The target is the bacterial ribosome-binding ATPase YchF: MFLDDLGLKESGLEKLIKASYRILGLQSFLTSGEDETRAWTIKIGTKAPQAAGKIHTDFERGFIKAEVVNYKDLLEQGSLAAAREKGLVGMEGKEYVVKDGDVILFRFNV

The starting antibody Fv, with each chain numbered sequentially, is: VH: QVQLVQSGAEVKKPGASVKVSCKASGYTSTWINIHWVRQAPGQGLEWMGYILLARGVPKYNEKFRGKATMTSDTSASTAYMELSSLRSDDTAVYYCARQLLTRSYIDYWGQGTTVTVSS VL: DIVMTQSPSTLSASVGDRVTITCKASQDIDDYLAWYQQKPGKAPKLLISRASIIQSGVPSRFSGSGSGTEFTLTISSLQPDDFATYFCQQSLRSNRTFGQGTKLEIK

Here is the predicted structure of the unmutated complex.
Amino acid sequence: MFLDDLGLKESGLEKLIKASYRILGLQSFLTSGEDETRAWTIKIGTKAPQAAGKIHTDFERGFIKAEVVNYKDLLEQGSLAAAREKGLVGMEGKEYVVKDGDVILFRFNV
Amino acid sequence: QVQLVQSGAEVKKPGASVKVSCKASGYTSTWINIHWVRQAPGQGLEWMGYILLARGVPKYNEKFRGKATMTSDTSASTAYMELSSLRSDDTAVYYCARQLLTRSYIDYWGQGTTVTVSS
Amino acid sequence: DIVMTQSPSTLSASVGDRVTITCKASQDIDDYLAWYQQKPGKAPKLLISRASIIQSGVPSRFSGSGSGTEFTLTISSLQPDDFATYFCQQSLRSNRTFGQGTKLEIK
């Protein structure tokens, strides 16, 4: 419930763009939330509930679904609403494997 | 702290134009949408459109296409809205407001700019 | 466009009252609804995002609920500072729309 409004700072997005974590077996996803958007580092192959658990352990257990758009599509379209209107925002379940640069809005049971 | 500071009040005659500015401070990022919202005296809020500050790409409410022109100056973290061919019914307070690119909603509002159109 | 309809348009209440303001959307907007408070001569202030998420610094007497097409803002015990106009806004679509507003007045 509360994770969709975290604010994004430019430094977090720049970190995602500048670095390749591929040699380390790592990648990044972004969350939207109350105060800032944040970049989170995860292992390649991490599924959506486990990615939510990176934010808070209770969020893995309470995971319902994820609303996902890649940051490149979001920047090109100019807003979440615009990306959604173009069909670029996916509603993903527990088996979704998070991809590098995914911007994710998690939905939870609280 | 995030702050949106708008240019000062304007008094204009019918037929003139006005350009309102909205400077974002407390940020290091231009990956935000700046919305423009008007409020005529005693009336509700009316969404006019937004501009992605970093790219200068606007999205207009079609009601205001041709009346309003939205631009940005990325290096100054400033959005602009120009109103052309002013009429008395353009008299209103014009707000800018921030939406982080990764959020759906407006979170911070400028103080408003009063535009008065009278002969 | 998604039409947002608030009720009531004006609400008279006393300090200490529990008040509820309703916002209806013409289409399913999931939980993409925000509530704003506006005092005379001031800019609107965000109270609640995503239907129910109370913003930092907003008193706990404010709450929001709903999804789909029907939403409520509740003030559990009205305080003098709460007399203002309240607006809902949908943010599902790029073309944002506000409700017409609910003026909350002292009885």
């Amino acid at each position: 419930m509360f994770l969709d409004d975290l604010g994004l700072k430019e430094s977090g997005l720049e970190k995602l763009i500048k670095a390749s974590y591929r040699i380390l077996g790592l990648q990044s996803f972004l969350t939207s939330g109350e105060d800032e958007t944040r970049a989170w580092t995860i292992k390649i192959g991490t599924k959506a509930p486990q990615a939510a658990g990176k934010i808070h352990t209770d969020f893995e257990r309470g995971f319902i679904k994820a609303e996902v758009v890649n940051y490149k599509d979001l920047l090109e379209q100019g807003s979440l609403a615009a990306a959604r209107e173009k069909g670029l925002v996916g509603m993903e379940g527990k088996e979704y494997v998070v991809k590098d640069g995914d911007v994710i809005l998690f939905r939870f049971n609280v | 702290q995030v702050q949106l500071v708008q240019s000062g009040a304007e008094v204009k005659k019918p037929g003139a134009s006005v350009k309102v500015s909205c400077k974002a401070s407390g940020y290091t990022s231009t990956w935000i949408n700046i919305h423009w919202v008007r409020q005529a005296p005693g009336q509700g809020l009316e969404w006019m459109g937004y501009i992605l500050l970093a790219r200068g790409v606007p999205k207009y409410n079609e009601k205001f296409r041709g009346k309003a022109t939205m631009t940005s100056d990325t290096s100054a973290s400033t959005a602009y809205m120009e109103l052309s061919s002013l009429r008395s019914d353009d008299t209103a307070v014009y707000y800018c407001a921030r939406q982080l690119l990764t959020r759906s909603y407006i979170d911070y509002w400028g103080q408003g700019t009063t535009v008065t159109v009278s002969s | 466009d998604i039409v947002m309809t608030q009720s009531p348009s004006t609400l008279s209440a006393s300090v200490g009252d529990r008040v509820t303001i309703t916002c209806k959307a013409s289409q399913d907007i999931d939980d993409y609804l925000a509530w704003y408070q506006q005092k005379p001569g001031k800019a609107p202030k965000l109270l609640i995002s995503r239907a129910s998420i109370i913003q930092s610094g907003v008193p706990s007497r404010f709450s929001g609920s709903g999804s789909g097409t029907e939403f409520t803002l509740t003030i559990s015990s009205l305080q003098p500072d709460d007399f203002a106009t309240y607006f809902c806004q949908q943010s599902l679509r790029s073309n944002r729309t506000f409700g017409q507003g609910t003026k909350l007045e002292i009885k």

Nothing here comes from measurement; every structure and outcome is predicted.

Problem: Round 1 makes heavy T102I and heavy R103W. The threonine hydrogen-bonds to target S32 and T37 and rests against V103, while the arginine bonds to the backbone of target G33 and E34. Do these edits damage binding?

Solution: They do; predicted binding suffers, and the starting design remains the parent sequence. The variant cannot be placed reliably. Losing the threonine hydroxyl may matter, but neither edit is tested alone.

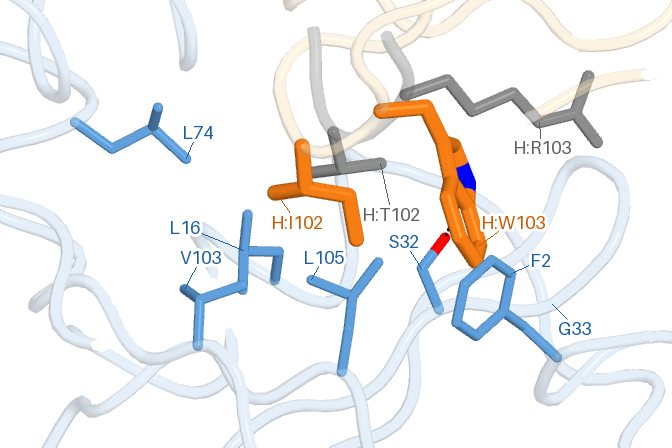
Heavy T102I and R103W are shown near target S32, G33 and V103, with old side chains gray, new ones orange and target residues blue. Only one of the repeated predictions is pictured each time, with dashes for its possible hydrogen bonds; the text follows the consensus of the predictions, so the two can differ.

Problem: Round 2 pairs heavy W31N with heavy L52N. The tryptophan lies against target L13 and L75, and the leucine grazes target L75 and G78. Does the pair disrupt association?

Solution: Yes, modelled association weakens, and the edits are dropped. No dependable pose emerges, though a small, polar asparagine plausibly makes a poor partner for the target's leucines.

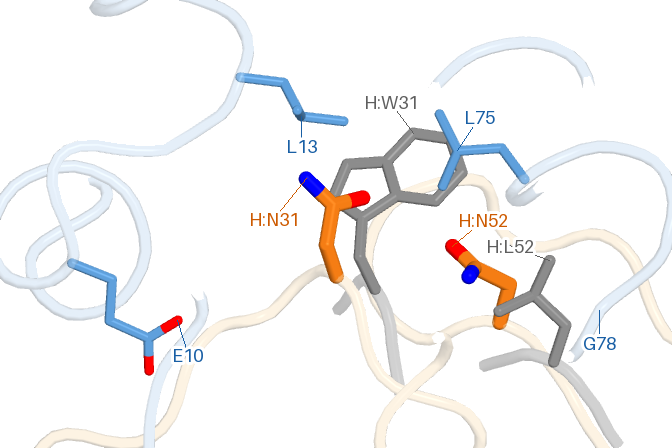
Heavy W31N and L52N are shown with target L13, L75 and G78.

Problem: Round 3 combines heavy S29F, at a serine with no lasting contact, and heavy W31N, at the tryptophan touching target L13 and L75. Is it true that binding would be unaffected?

Solution: No, binding is expected to drop, so the parent sequence stays. The pose is uncertain, but two setbacks sharing heavy W31N suggest that this position needs a hydrophobic side chain.

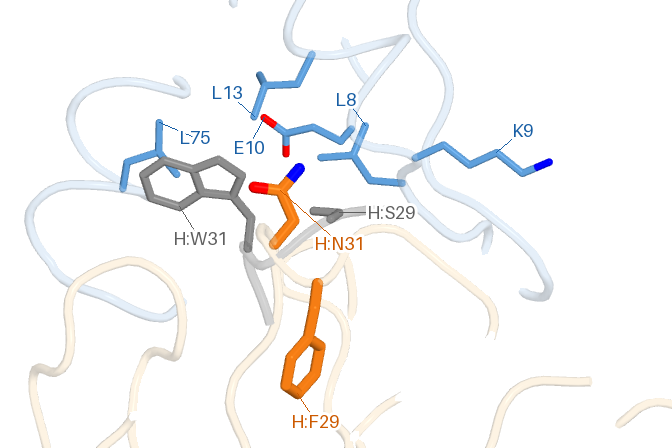
Heavy S29F and W31N are overlaid on the parent pose near target E10, L13 and L75.

Problem: Round 4 tries heavy R55L and light D30W. The arginine hydrogen-bonds to the backbone of target L75, and the aspartate forms a salt bridge with target R107. Would the variant bind better or worse than the parent sequence?

Solution: Worse, by prediction, and it is set aside. Its geometry is unresolved, but neither new side chain can reproduce the polar bond it replaces.

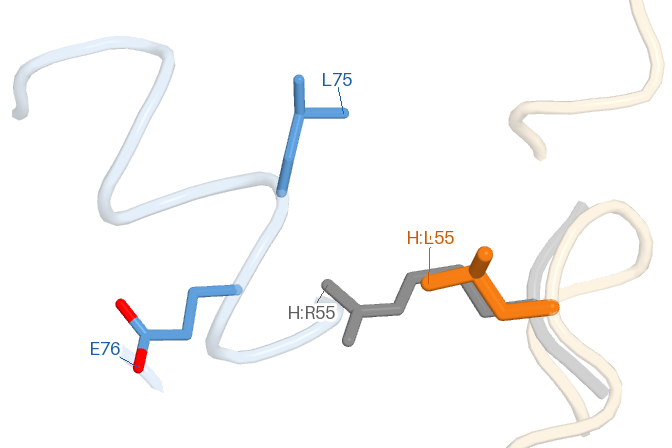
Heavy R55L is overlaid on the parent pose beside target L75 and E76.

Problem: Round 5 joins heavy S29F, where serine has no steady partner, to light D30S, where aspartate pairs with target R107. Can you tell whether binding gets worse or better?

Solution: Worse, the prediction suggests, and neither edit is kept. Losing the salt bridge is a reasonable explanation, although there is no trustworthy pose and the phenylalanine may contribute.

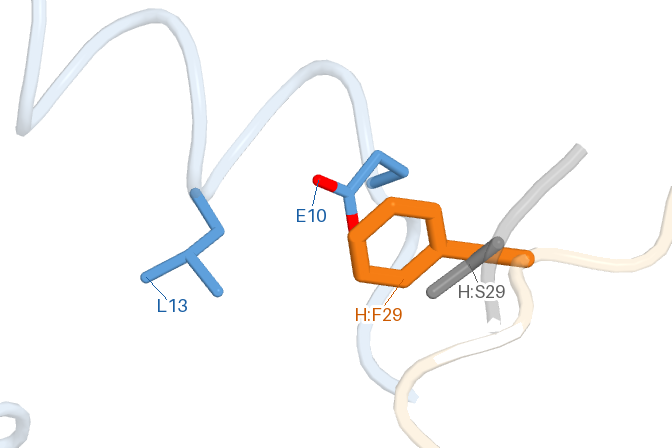
Heavy S29F is overlaid on the parent pose near target E10 and L13.

Problem: Round 6 makes heavy L101W in CDR-H3, where leucine nestles against target L74, L75 and G78. Does this damage binding?

Solution: It does; computed binding suffers, and leucine stays. The variant finds no convincing placement, perhaps because tryptophan is too bulky for this spot at the end of a target helix.

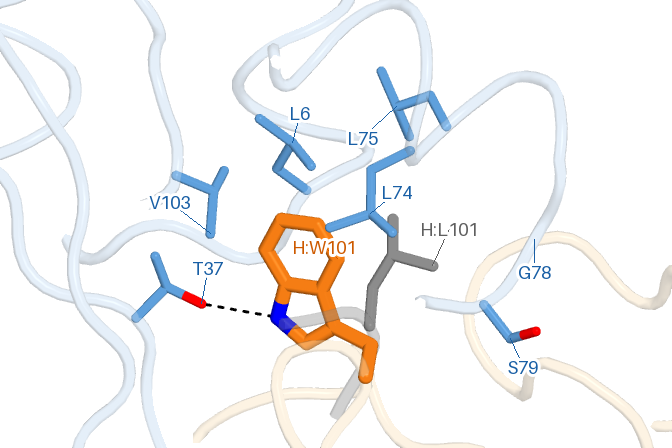
Heavy L101W is shown among target L74, L75 and G78.

Problem: Round 7 makes light D31W in CDR-L1, replacing an aspartate that forms a salt bridge with target R107. Does it disrupt association?

Solution: No, predicted association improves, and this becomes the parent sequence. The tryptophan lies against target L105 and R107, and light R50 no longer sits close to the like-charged R107. Covering this strand with a broad ring appears to be worth more than a second acid beside light D30.

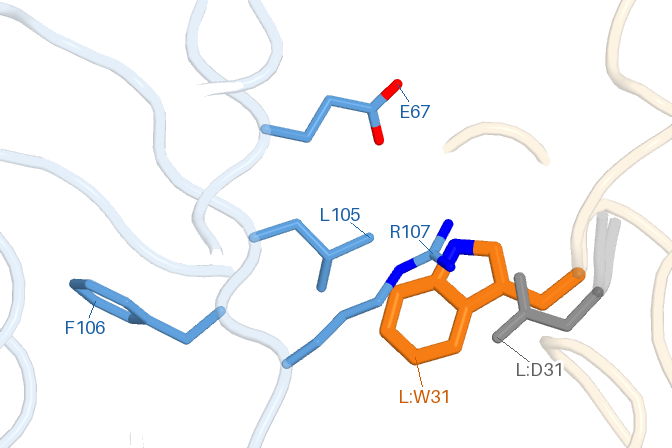
Light D31W is shown with target L105, F106 and R107.

Problem: Round 8 makes light I54L at a CDR-L2 position without stable target contact. Is it true that binding would be unaffected?

Solution: Yes, it is predicted to be essentially unaffected, and the parent sequence stands. Leucine makes no stable contact either, which probably explains the tie.

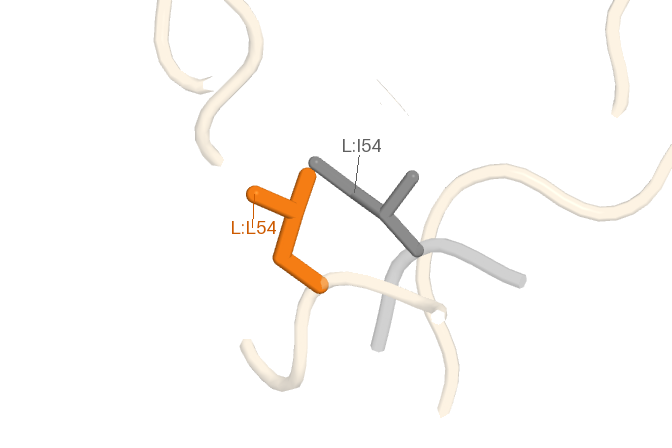
Light I54L is shown with no target residue near enough to draw.

Problem: Round 9 combines heavy S29F and light W31D. The serine now brushes target E14, while the tryptophan covers target L105 and R107. Would the variant bind better or worse than the parent sequence?

Solution: Worse, as modelled, so both edits are dropped. The pose is unsettled. Giving up the tryptophan's packing is a likely cause, though heavy S29F may share the blame.

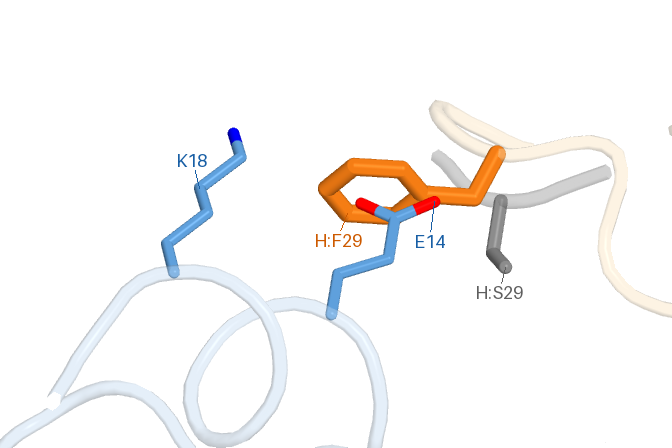
Heavy S29F is overlaid on the parent pose near target E14 and K18.

Problem: Round 10 tries light D30W and light S94N. The aspartate pairs with target R107, and the serine hydrogen-bonds to target E85 and the A82 backbone. Can you tell which way binding moves?

Solution: It is expected to worsen, and the parent sequence holds. No reliable structure separates the edits, but every variant lacking light D30 has fared worse, which points to its salt bridge.

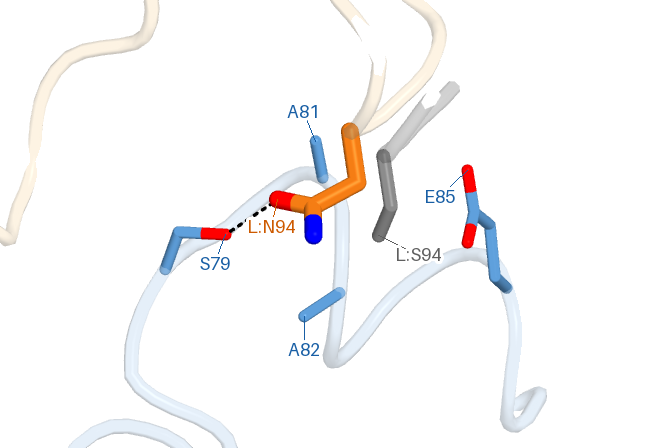
Light S94N is shown beside target A81, A82 and E85.

Problem: Round 11 makes heavy T28V in CDR-H1, where threonine only skims target E14. Does this damage binding?

Solution: It doesn't; predicted binding is stable, and the edit is not adopted. Valine skims target K9 instead, so neither residue seems to contribute much.

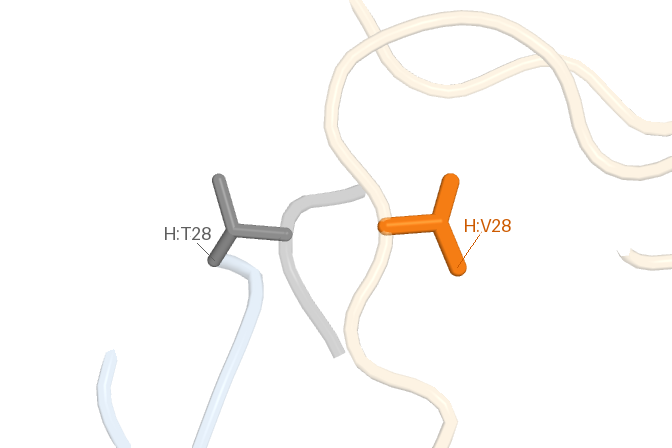
Heavy T28V is shown with the parent laid onto the new pose and no target residue in drawing range.

Problem: Round 12 makes heavy N33Q, lengthening a side chain that hydrogen-bonds to the backbone of target G78. Does it disrupt association?

Solution: No, computed association is about the same, and the parent sequence is retained. Glutamine keeps the bond and touches target S79, while the pose shifts and heavy W31 meets target D5 and L6. Either amide apparently serves, and the added contacts bring no clear gain.

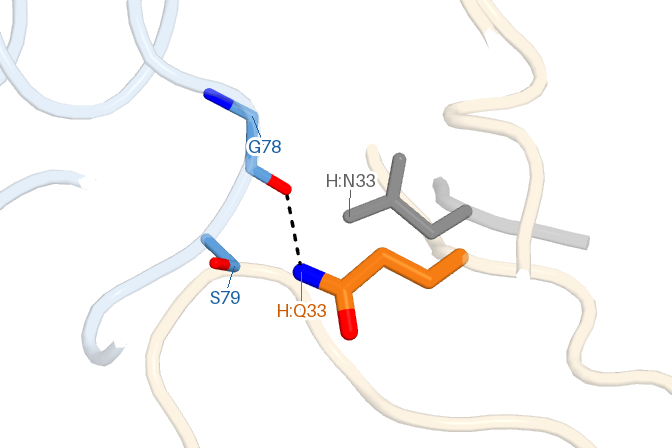
Heavy N33Q is shown with target G78 and S79.

Problem: Round 13 pairs heavy W31L with light R93S. The tryptophan now rests on target I17 and L75, and the arginine on target E85. Is it true that binding would be unaffected?

Solution: No, binding is predicted to rise, and both edits enter the parent sequence. Leucine settles against target D5 and L6, while serine lightly touches target A81 and E85. Unlike asparagine, leucine may preserve useful hydrophobic contact, but neither edit can be credited alone.

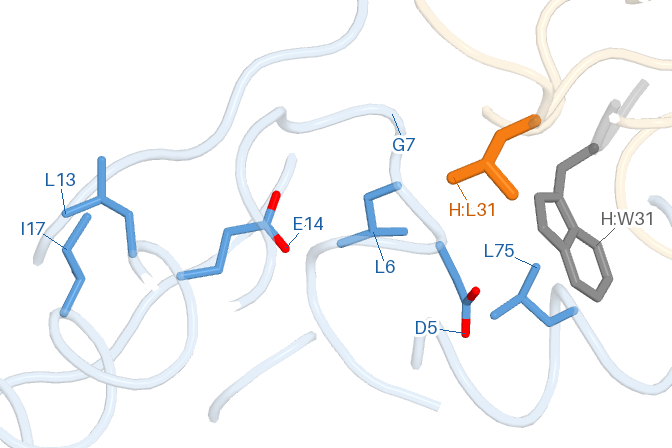
Heavy W31L is shown among target D5, L6, I17 and L75.

Problem: Round 14 makes heavy L101G and heavy T102L. The leucine contacts target L74 and L75, while the threonine bonds to target S32 and T37 and touches V103. Would the variant bind better or worse than the parent sequence?

Solution: Far worse, by prediction, and it is discarded. Its pose is undetermined, but glycine removes a packing side chain and may loosen the loop, while the incoming leucine lacks threonine's hydroxyl.

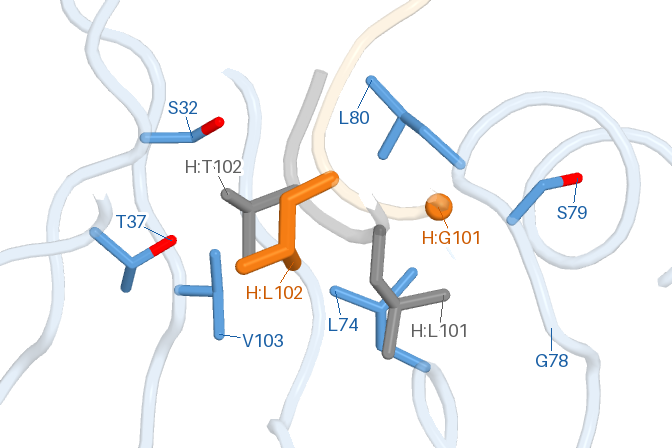
Heavy L101G and T102L are shown near target S32, T37, L74 and V103.

Problem: Round 15 makes heavy S29N, where serine now lies against target G7. Can you tell whether binding gets worse or better?

Solution: Most likely neither, according to the prediction, so serine stays. Asparagine makes only glancing contact with target L6, G7 and L8, suggesting a peripheral position.

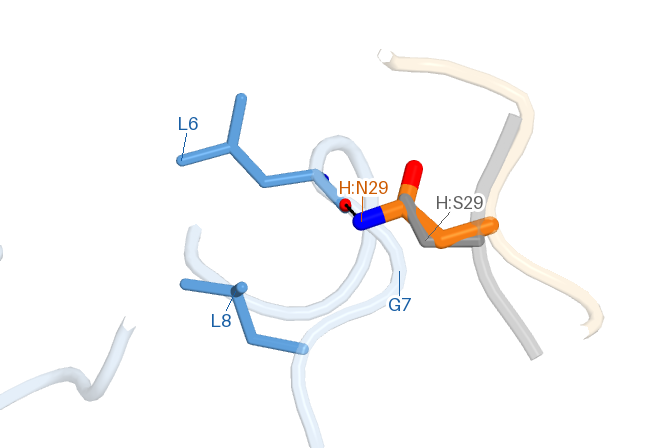
Heavy S29N is shown beside target L6, G7 and L8.

Problem: Round 16 combines heavy R103Q and light Q55R. The heavy arginine bonds to the backbone of target G33, E34 and D35, while the light glutamine has no steady contact. Do these edits damage binding?

Solution: They don't; predicted binding improves greatly, and both are kept. Heavy Q103 rests on target S32, while light R55 bonds to the backbone of target E34 and forms a salt bridge with D35. Heavy Y27 gains contact with target E36 and T37, and heavy R98 with the D35 backbone. Packing is lost between heavy L31 and target D5, light W31 and target L105, and light I53 and target E34. Relocating the positive charge may suit this acidic loop, though the edits are not tested separately.

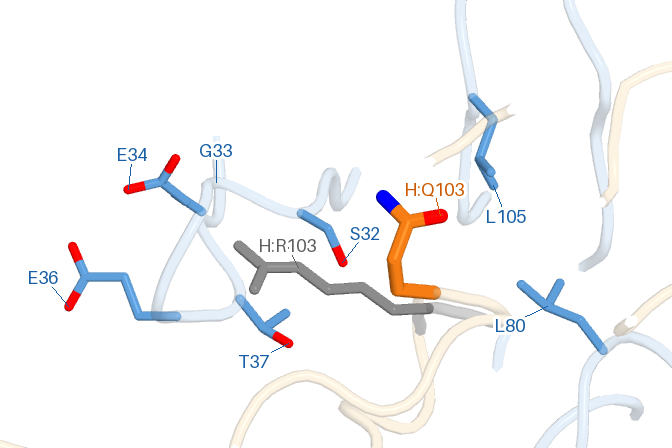
Heavy R103Q is shown with target S32, G33, E34 and E36.

The best design, predicted to bind far better than the start, carries heavy W31L and R103Q with light D31W, Q55R and R93S: VH: QVQLVQSGAEVKKPGASVKVSCKASGYTSTLINIHWVRQAPGQGLEWMGYILLARGVPKYNEKFRGKATMTSDTSASTAYMELSSLRSDDTAVYYCARQLLTQSYIDYWGQGTTVTVSS VL: DIVMTQSPSTLSASVGDRVTITCKASQDIDWYLAWYQQKPGKAPKLLISRASIIRSGVPSRFSGSGSGTEFTLTISSLQPDDFATYFCQQSLSSNRTFGQGTKLEIK

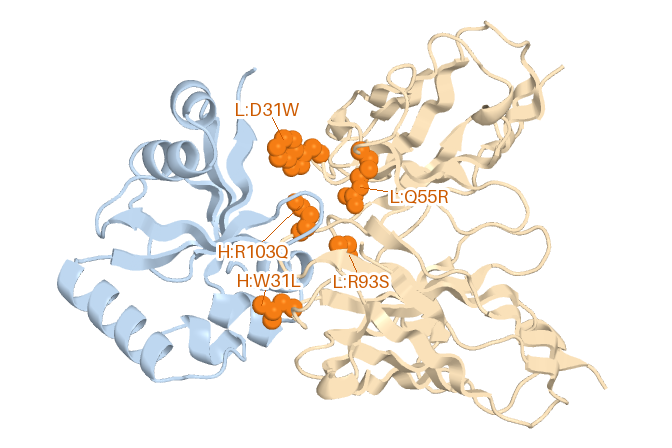
The final complex shows the target in pale blue and the binder in pale orange, with side chains that differ from the start as orange spheres.

The predictions favor a medium-sized hydrophobic residue at heavy 101 against target L74 and L75, and a small hydroxyl-bearing one at heavy 102 beside target S32 and T37. They favor an acid at light 30 and a broad aromatic at light 31 around target R107, although light R50 is again near that like charge in the final complex. For the target's acidic E34 to E36 loop, they prefer arginine at light 55 together with glutamine at heavy 103. Leucine at heavy 31, tested with serine at light 93, suits target L6. Supporting hydrogen bonds come from heavy N33, Y50 and R55 and light Y32, L92 and S94.

The predictions argue against tryptophan at heavy 101. On the evidence of paired edits, they also discourage glycine there, purely hydrophobic replacements at heavy 102, asparagine at heavy 31, phenylalanine at heavy 29 and loss of the acid at light 30.